# Substitutions in a nanobody against a glyoxalase-like domain

The surface this nanobody covered lies on a glyoxalase-like domain protein from Planctomycetota. It spans several strands and their neighboring loops, mixing hydrophobic side chains with histidines and acidic residues. All structures and binding outcomes here were computed, not measured.

Target sequence: MKLHHIGVPVKEKMPDMMNFEPIKCWATDPETTPGRVEYLFFEPGSPITEPVTSVPHLAYRVDNFQEAIQGKQCVVGPMEVVPGLWIGFFWEDGNLIEYHEVPKA

Starting nanobody: EVQLVESGGGLVQAGGSLRLFCAASGFTFSEYIMAWLRQAPGKRREWVALINPLGSTLYADSVKDRFTISRDNAKNTVSLQMNSLKPEDTAIYFCARQFHFAFGLWGQGTQVTVSS

In silico complex, binder last:
């Protein structure tokens, strides 16, 4: 299991953000941001709620989402954000953790 | 390095059809959700369609039932079939690799102009 990115919520849109309409958020591309940081601005009405809208998180891409989240108490999700992208957020050792899966062909 | 190269744009009359192509390289294509975005003059960039590695799709309401996204994992290509084109579809179209909640754009895009 590898760290995929660090999610950092912000209170205002940033110039480099693009809109991700399915969940009413704006995001930067962590592959071009130092430290693999995904800056996030969530619009009112987003299905992504507190604590994710105010607390940075460590995100991991997992091979089997359902298996990986067994025994976790998700504070946001589990949910399928778009076809094939499953996400869930939970607390672990005082850190906000995200697991996500994209199926492989 | 990641590369996405768009092609197939052009001038077409309203009601016509056009097929866009995207050639991808520099990453494991079969592991990523791919998308088409577009940007009209003076407008913000908006997503149009996406397709996951297994072929499941999602479309913006404005293009639903008129546009079809498809992918070929063996050739590392994404296509966008655009039917029943309207002047409102006039834009630069970008192929994108989805990265979680973000889209990566590496190409110049391809211009689609729909005349009345």
């Amino acid at each position: 299991m590898k760290l995929h990115h660090i999610g950092v919520p912000v209170k205002e849109k940033m110039p480099d953000m693009m809109n991700f309409e399915p969940i009413k958020c704006w995001a930067t591309d962590p592959e071009t941001t130092p430290g693999r940081v995904e800056y996030l601005f969530f619009e009112p009405g987003s299905p992504i709620t507190e604590p994710v809208t105010s607390v940075p998180h460590l995100a991991y891409r997992v091979d089997n989402f359902q298996e990986a989240i067994q025994g976790k108490q998700c504070v946001v999700g589990p949910m399928e954000v778009v076809p094939g992208l499953w996400i869930g957020f939970f607390w672990e050792d005082g850190n906000l953790i995200e697991y996500h899966e994209v199926p492989k062909a | 390095e990641v590369q996405l190269v768009e092609s197939g744009g052009g001038l077409v009359q309203a009601g016509g059809s056009l097929r866009l192509f995207c050639a991808a390289s520099g990453f494991t294509f079969s592991e990523y959700i791919m998308a088409w975005l577009r940007q009209a003059p003076g407008k913000r960039r908006e997503w149009v369609a996406l397709i996951n590695p297994l072929g499941s799709t999602l479309y913006a309401d404005s293009v639903k039932d008129r546009f079809t996204i498809s992918r070929d994992n063996a050739k590392n290509t994404v296509s966008l079939q655009m039917n029943s084109l309207k002047p409102e579809d006039t834009a630069i179209y970008f192929c994108a690799r989805q990265f979680h909640f973000a889209f990566g754009l590496w190409g110049q895009g391809t211009q689609v102009t729909v005349s009345s």

Residues are numbered sequentially along each chain, not by an antibody scheme. Each variant was built on and compared with the template, meaning the best design up to that point.

## P53T

Binder P53, in CDR2, rested against the target's tail at V102, P103, K104 and A105. The predicted verdict on threonine was a loss. The model could not place this variant confidently, but proline's rigid ring may have helped shape the loop.

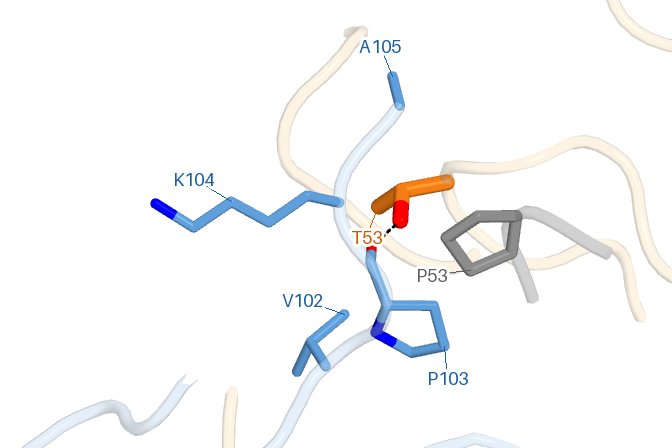
P53T near target V102, P103, K104 and A105, with the old side chain gray, the new one orange and target residues blue. These views use one predicted model apiece and draw its polar contacts as dashes; the text counts only contacts that most of the models share.

## P53G

The same tail-facing proline became glycine. The predicted grip on the target loosened sharply, again with no reliable pose. Threonine and glycine both free the backbone, and glycine also removes the side chain, which could explain its larger penalty.

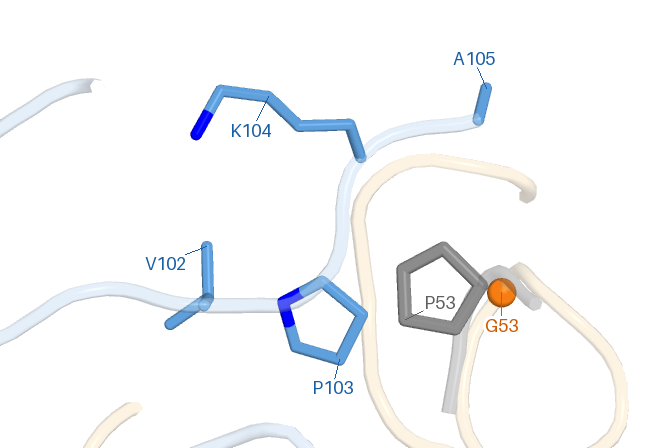
P53G near target V102, P103, K104 and A105.

## L54K and F99Y

Binder L54 lay against target P103 and A105, while F99, in CDR3, met target H4, P30 and E31. Together the substitutions gave a binder predicted to be impaired.

Y99 kept those neighbors and hydrogen-bonded to target H4 and R36, but K54 only grazed target K104 and A105. Lost nonpolar contact at 54 or an awkward fit at 99 could have been responsible.

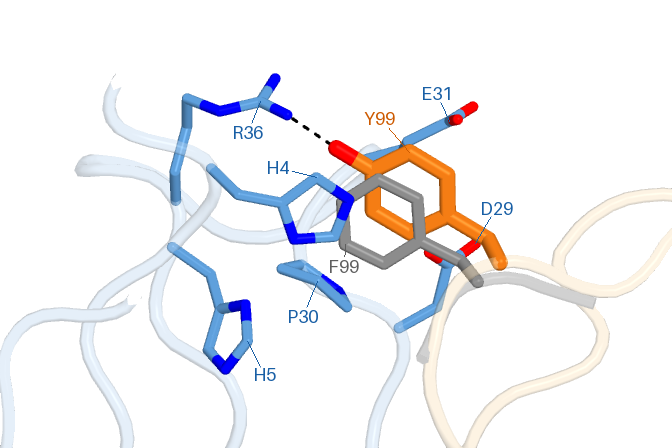
F99Y near target H4, D29, P30, E31 and R36.

## I33L and L54K

Binder I33, in CDR1, touched target V102, and L54 covered target P103 and A105. With both replaced, predicted association was disfavored relative to the template, and the pose was uncertain. Lysine near target K104 was a plausible liability in both L54K variants, though it was never tested alone.

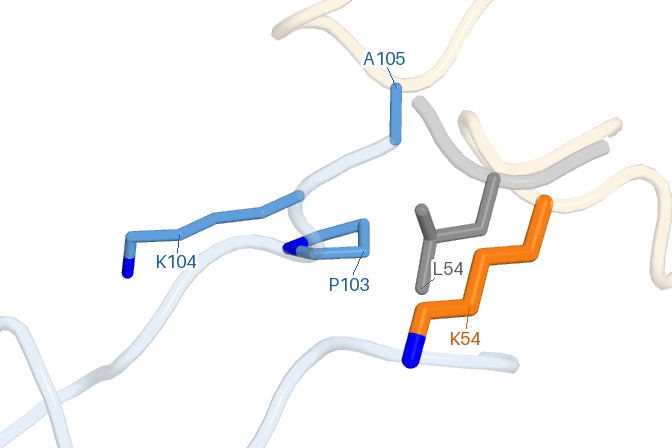
L54K near target P103, K104 and A105.

## L50Q

Binder L50, in CDR2, leaned on target V82. The predicted interaction was essentially unaffected by glutamine. Q50 only brushed target F20 and V82, while small contacts shifted elsewhere, so the leucine probably contributed little here. The template kept L50.

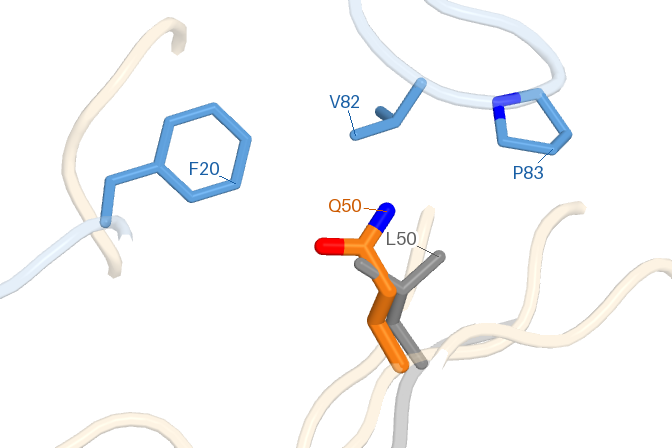
L50Q near target F20, V82 and P83.

## I33Y, L54V and A102S

Binder I33 touched target V102, L54 sat on target P103 and A105, and A102, in CDR3, met target D29. The computed verdict was a large gain, and all three substitutions entered the template.

Y33 lay against target V82, V102 and P103 and hydrogen-bonded to the backbone of target P83 and L85. V54 retained target P103, and S102 stayed against target D29. Tyrosine plausibly suited this spot because its ring covers nonpolar surface while its hydroxyl reaches the backbone, but this variant could not apportion the credit.

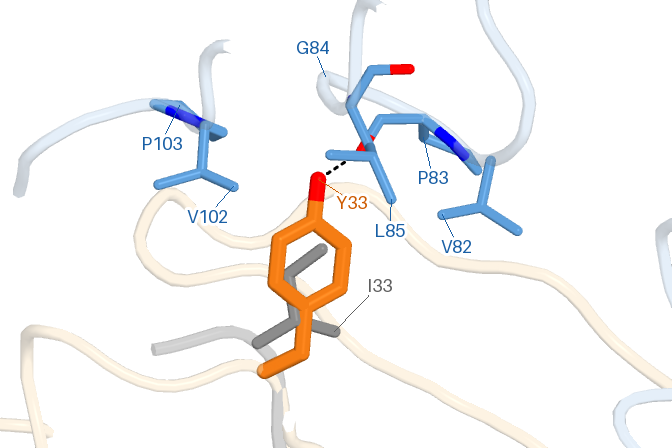
I33Y near target V82, P83, L85, V102 and P103.

## Y33I

This substitution reverted only binder Y33, which bridged the target's V82–L85 loop and its tail. The modelled grip loosened greatly. Isoleucine reached only target V102 and made no backbone hydrogen bonds. That isolated the tyrosine as a major contributor, leaving the value of V54 and S102 unresolved.

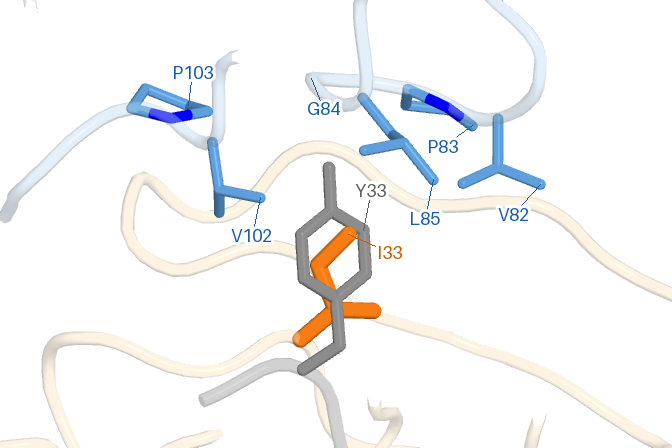
Y33I near target V82, P83, L85, V102 and P103.

## F99N

Binder F99 had sat against target H4, P30 and E31. Asparagine gave a predicted improvement and was carried forward.

N99 hydrogen-bonded to target H4 and D29, although binder R97 lost its salt bridge to target E31. A compact polar group probably suited this charged neighborhood better than a phenyl ring.

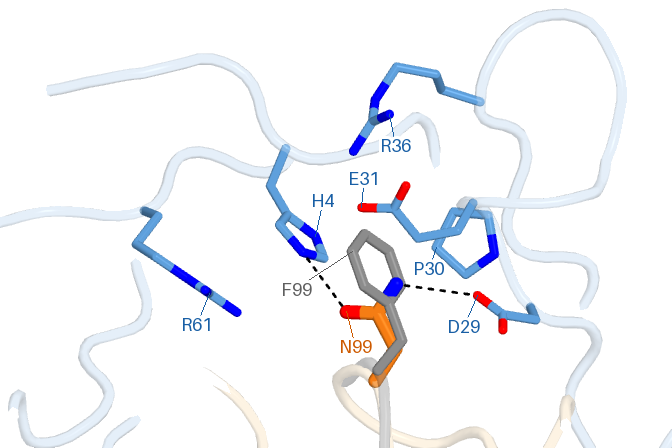
F99N near target H4, D29, P30 and E31.

## Y33L, V54D and F103R

Binder Y33 spanned the target's loop and tail, V54 touched target P103 and A105, and F103, in CDR3, lay on target M18 and F20. Predicted association was strongly disfavored, and no dependable pose emerged. Losing the tyrosine might have been enough, but the variant also put charges against two nonpolar patches.

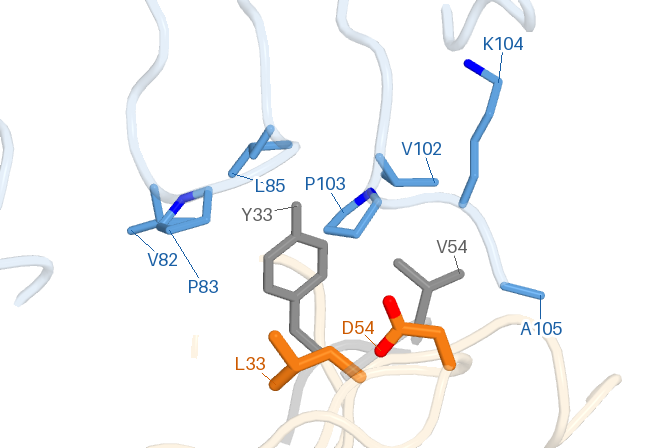
Y33L and V54D near target V82, P83, L85, V102, P103 and A105.

## L105E

Binder L105, at the end of CDR3, made only glancing contact with target D29. The predicted interaction suffered with glutamate. E105 sat close to that aspartate, and repulsion probably outweighed the restored salt bridge between binder R97 and target E31.

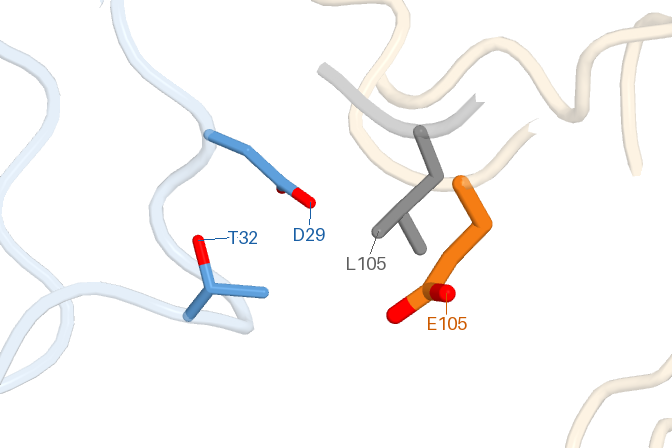
L105E near target D29 and T32.

## P53T, N99R and F101I

Binder P53 touched target P103, and N99 hydrogen-bonded to target H4 and D29. Binder F101, in CDR3, nestled among target F20, I23, C25, V81 and I87, with its backbone bonded to target E38.

The predicted verdict was a heavy loss, without a trustworthy pose. P53T had already been unfavorable alone, and the effects of a long cation at 99 and a smaller side chain at 101 could not be separated from it.

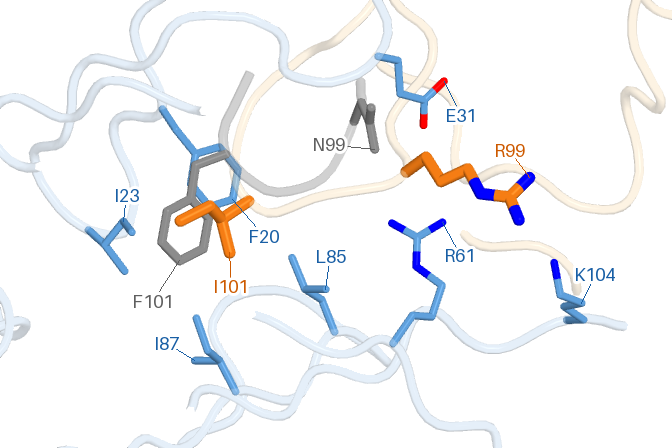
F101I and N99R near target F20, I23, E31, R61 and I87.

## L50I, N99F and F101H

Binder L50 touched target V82, N99 bonded to target H4 and D29, and F101 occupied the hydrophobic pocket. The predicted grip loosened severely, and the binder's placement was uncertain. N99F undid an earlier gain, and histidine may have been too polar for the pocket, but no single cause was established.

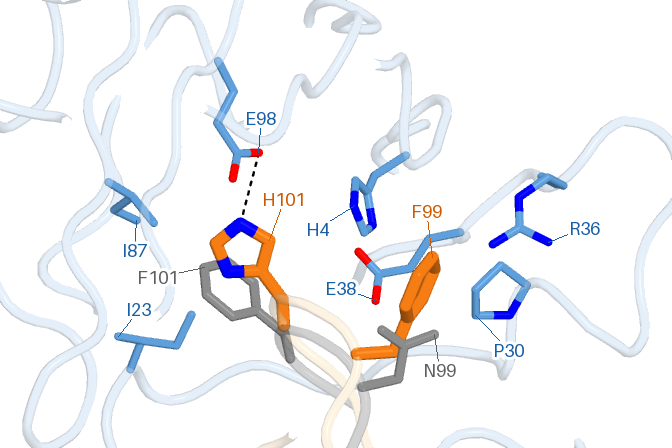
F101H and N99F near target H4, I23, P30, E38 and I87.

## N52Q

Binder N52, in CDR2, hydrogen-bonded to the backbone of target P83 and touched target P103. Glutamine left the binder badly impaired in the prediction, with no convincing pose. It carries the same amide one methylene farther out, which suggests that reach mattered in this spot.

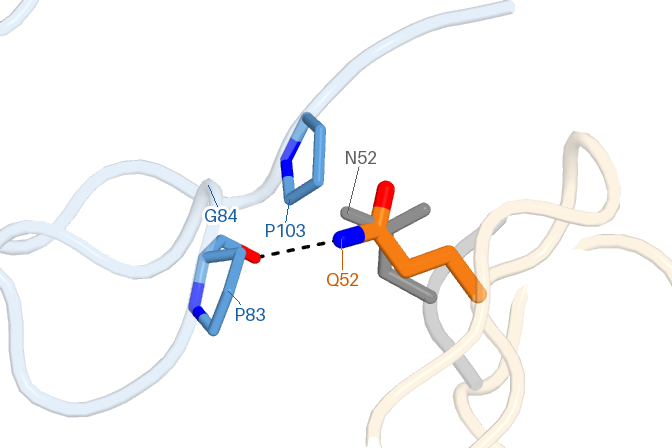
N52Q near target P83, G84 and P103.

## N99E

Binder N99, hydrogen-bonded to target H4 and D29, became glutamate. Computed association was disfavored relative to the template. E99 kept a bond to target H4 and formed a salt bridge with target R61, but lost target D29 and approached target E31. The nearby acids probably cost more than the salt bridge returned.

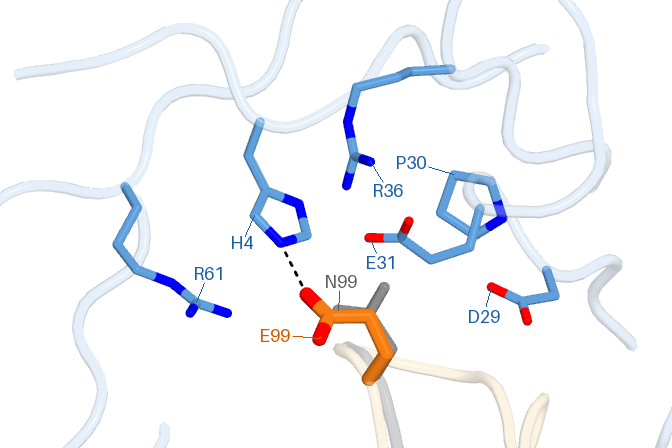
N99E near target H4, D29, E31 and R61.

## Y33R and L105E

Binder Y33 held the target's loop and tail, while L105 skimmed target D29. The modelled interaction suffered greatly. R33 touched only target V102, and E105 again lay near target D29. Since L105E alone had cost less, losing the tyrosine's packing and hydrogen bonds likely deepened the drop.

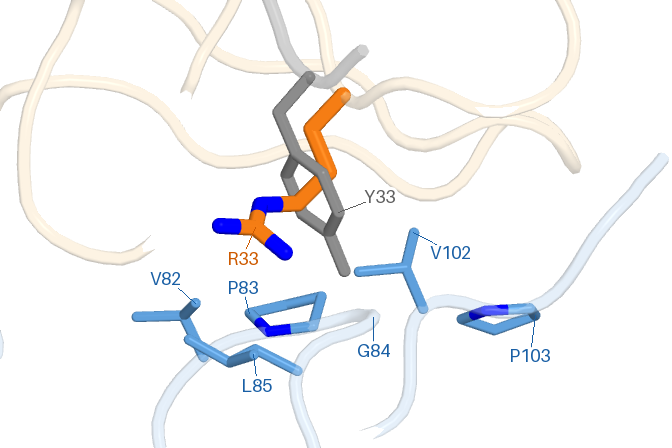
Y33R near target V82, P83, L85, V102 and P103.

## F101W

Binder F101 contacted target F20, I23, C25, V81 and I87, and its backbone bonded to target E38. The predicted verdict on tryptophan was a large loss.

W101 kept target F20, I23 and I87 but exchanged target C25 and V81 for L40 and I48. Its own hydrogen bond to target E38 replaced the backbone one. The larger ring may have displaced the loop from its preferred seat.

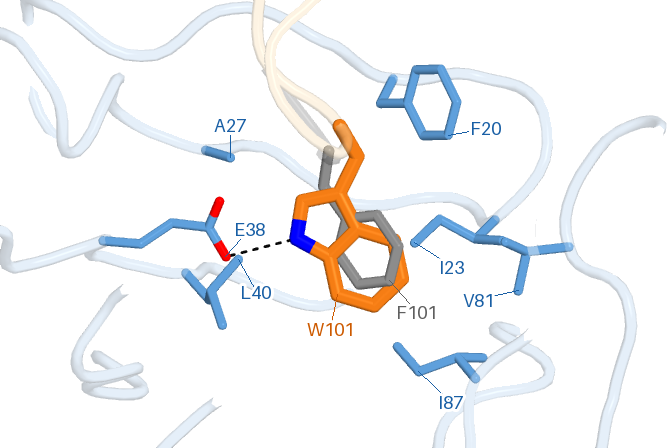
F101W near target F20, I23, E38, L40, V81 and I87.

## Y33L and S56D

Binder Y33 contacted target V82, V102 and P103 and the nearby backbone, whereas S56, in CDR2, hardly reached target P83. The computed grip loosened sharply. D56 stayed peripheral, and L33 retained only target V102. The resemblance to Y33I pointed to position 33, although a cost from D56 could not be excluded.

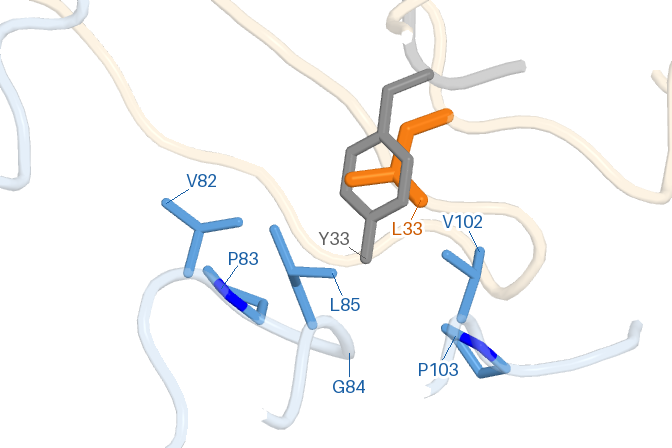
Y33L near target V82, P83, L85, V102 and P103.

## S30Q and N99S

Binder S30, in CDR1, grazed target A105, and N99 bonded to target H4 and D29. The pair gave a binder predicted to be improved, and both joined the template.

Q30 remained marginal, while S99 hydrogen-bonded to target D29 and E31. Binder R97 regained its salt bridge to target E31, and binder S102 bonded to the backbone of target A27. The small hydroxyl may have let CDR3 settle against the acidic loop, though neither substitution was isolated.

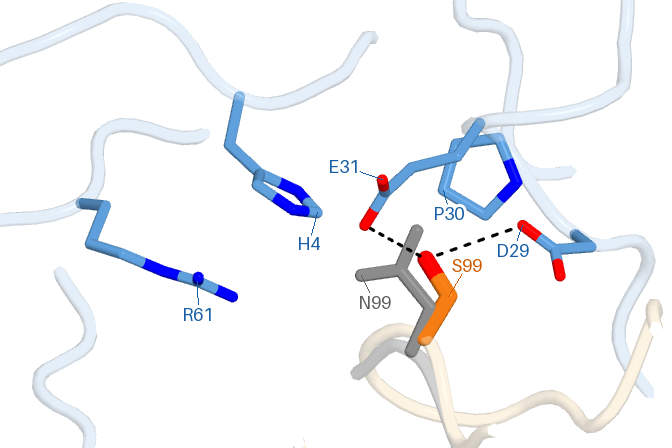
N99S near target H4, D29, P30 and E31.

## Q30S and S99R

Binder Q30 lightly touched target A105, and S99 bonded to target D29 and E31. Predicted association was strongly disfavored, so the template stayed.

S30 was still peripheral. R99 bonded to target H4 and formed a salt bridge with target E31, but came close to target R36 and R61, and binder Y32 lost its contact with target E31. Bulk and repulsion at 99 seemed the likelier cause, since earlier templates had carried S30.

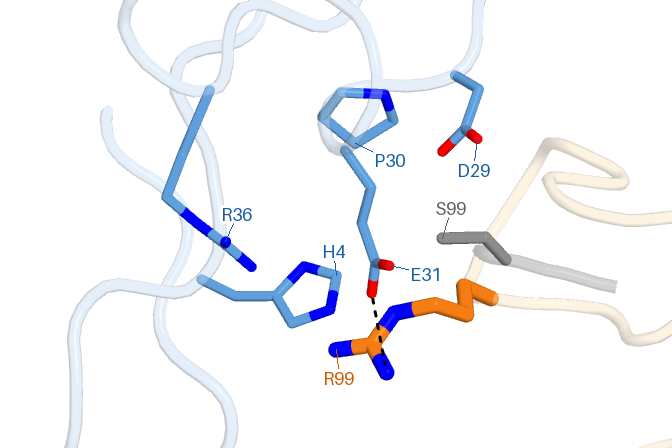
S99R near target H4, D29, E31 and R36.

## What this target wants from a binder

The best design carried S30Q, I33Y, L54V, F99S and A102S. It was predicted to bind far better than the starting nanobody, with a confidently modelled interface.

Final nanobody: EVQLVESGGGLVQAGGSLRLFCAASGFTFQEYYMAWLRQAPGKRREWVALINPVGSTLYADSVKDRFTISRDNAKNTVSLQMNSLKPEDTAIYFCARQSHFSFGLWGQGTQVTVSS

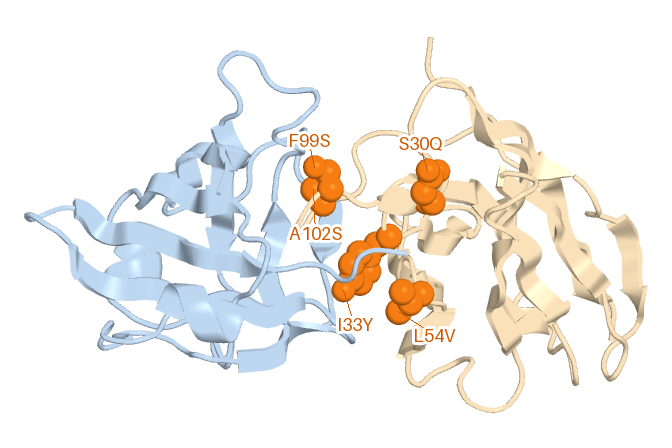
The final complex, with the target pale blue, the binder pale orange and side chains that differ from the start as orange spheres.

The predictions favor tyrosine at binder position 33, covering target V82, V102 and P103 while bonding to the backbone of target P83 and L85. In CDR2 they favor the short amide of N52 and the rigid ring of P53. Position 54 was nonpolar in every template, while position 50 tolerated glutamine.

In CDR3, they favor phenylalanine at 101 for the pocket around target F20, I23, C25 and I87. At 99 they favor a small, neutral hydrogen-bonding residue such as serine or asparagine, probably because the target has both acids and arginines nearby. Binder H100 bonded to target E38 and E98, and binder F103 covered target M18 and F20, but neither was tested alone.

The predictions argue against replacing Y33, lengthening N52, loosening P53, enlarging F101, putting either charge at 99, or placing an acid at 105 beside target D29.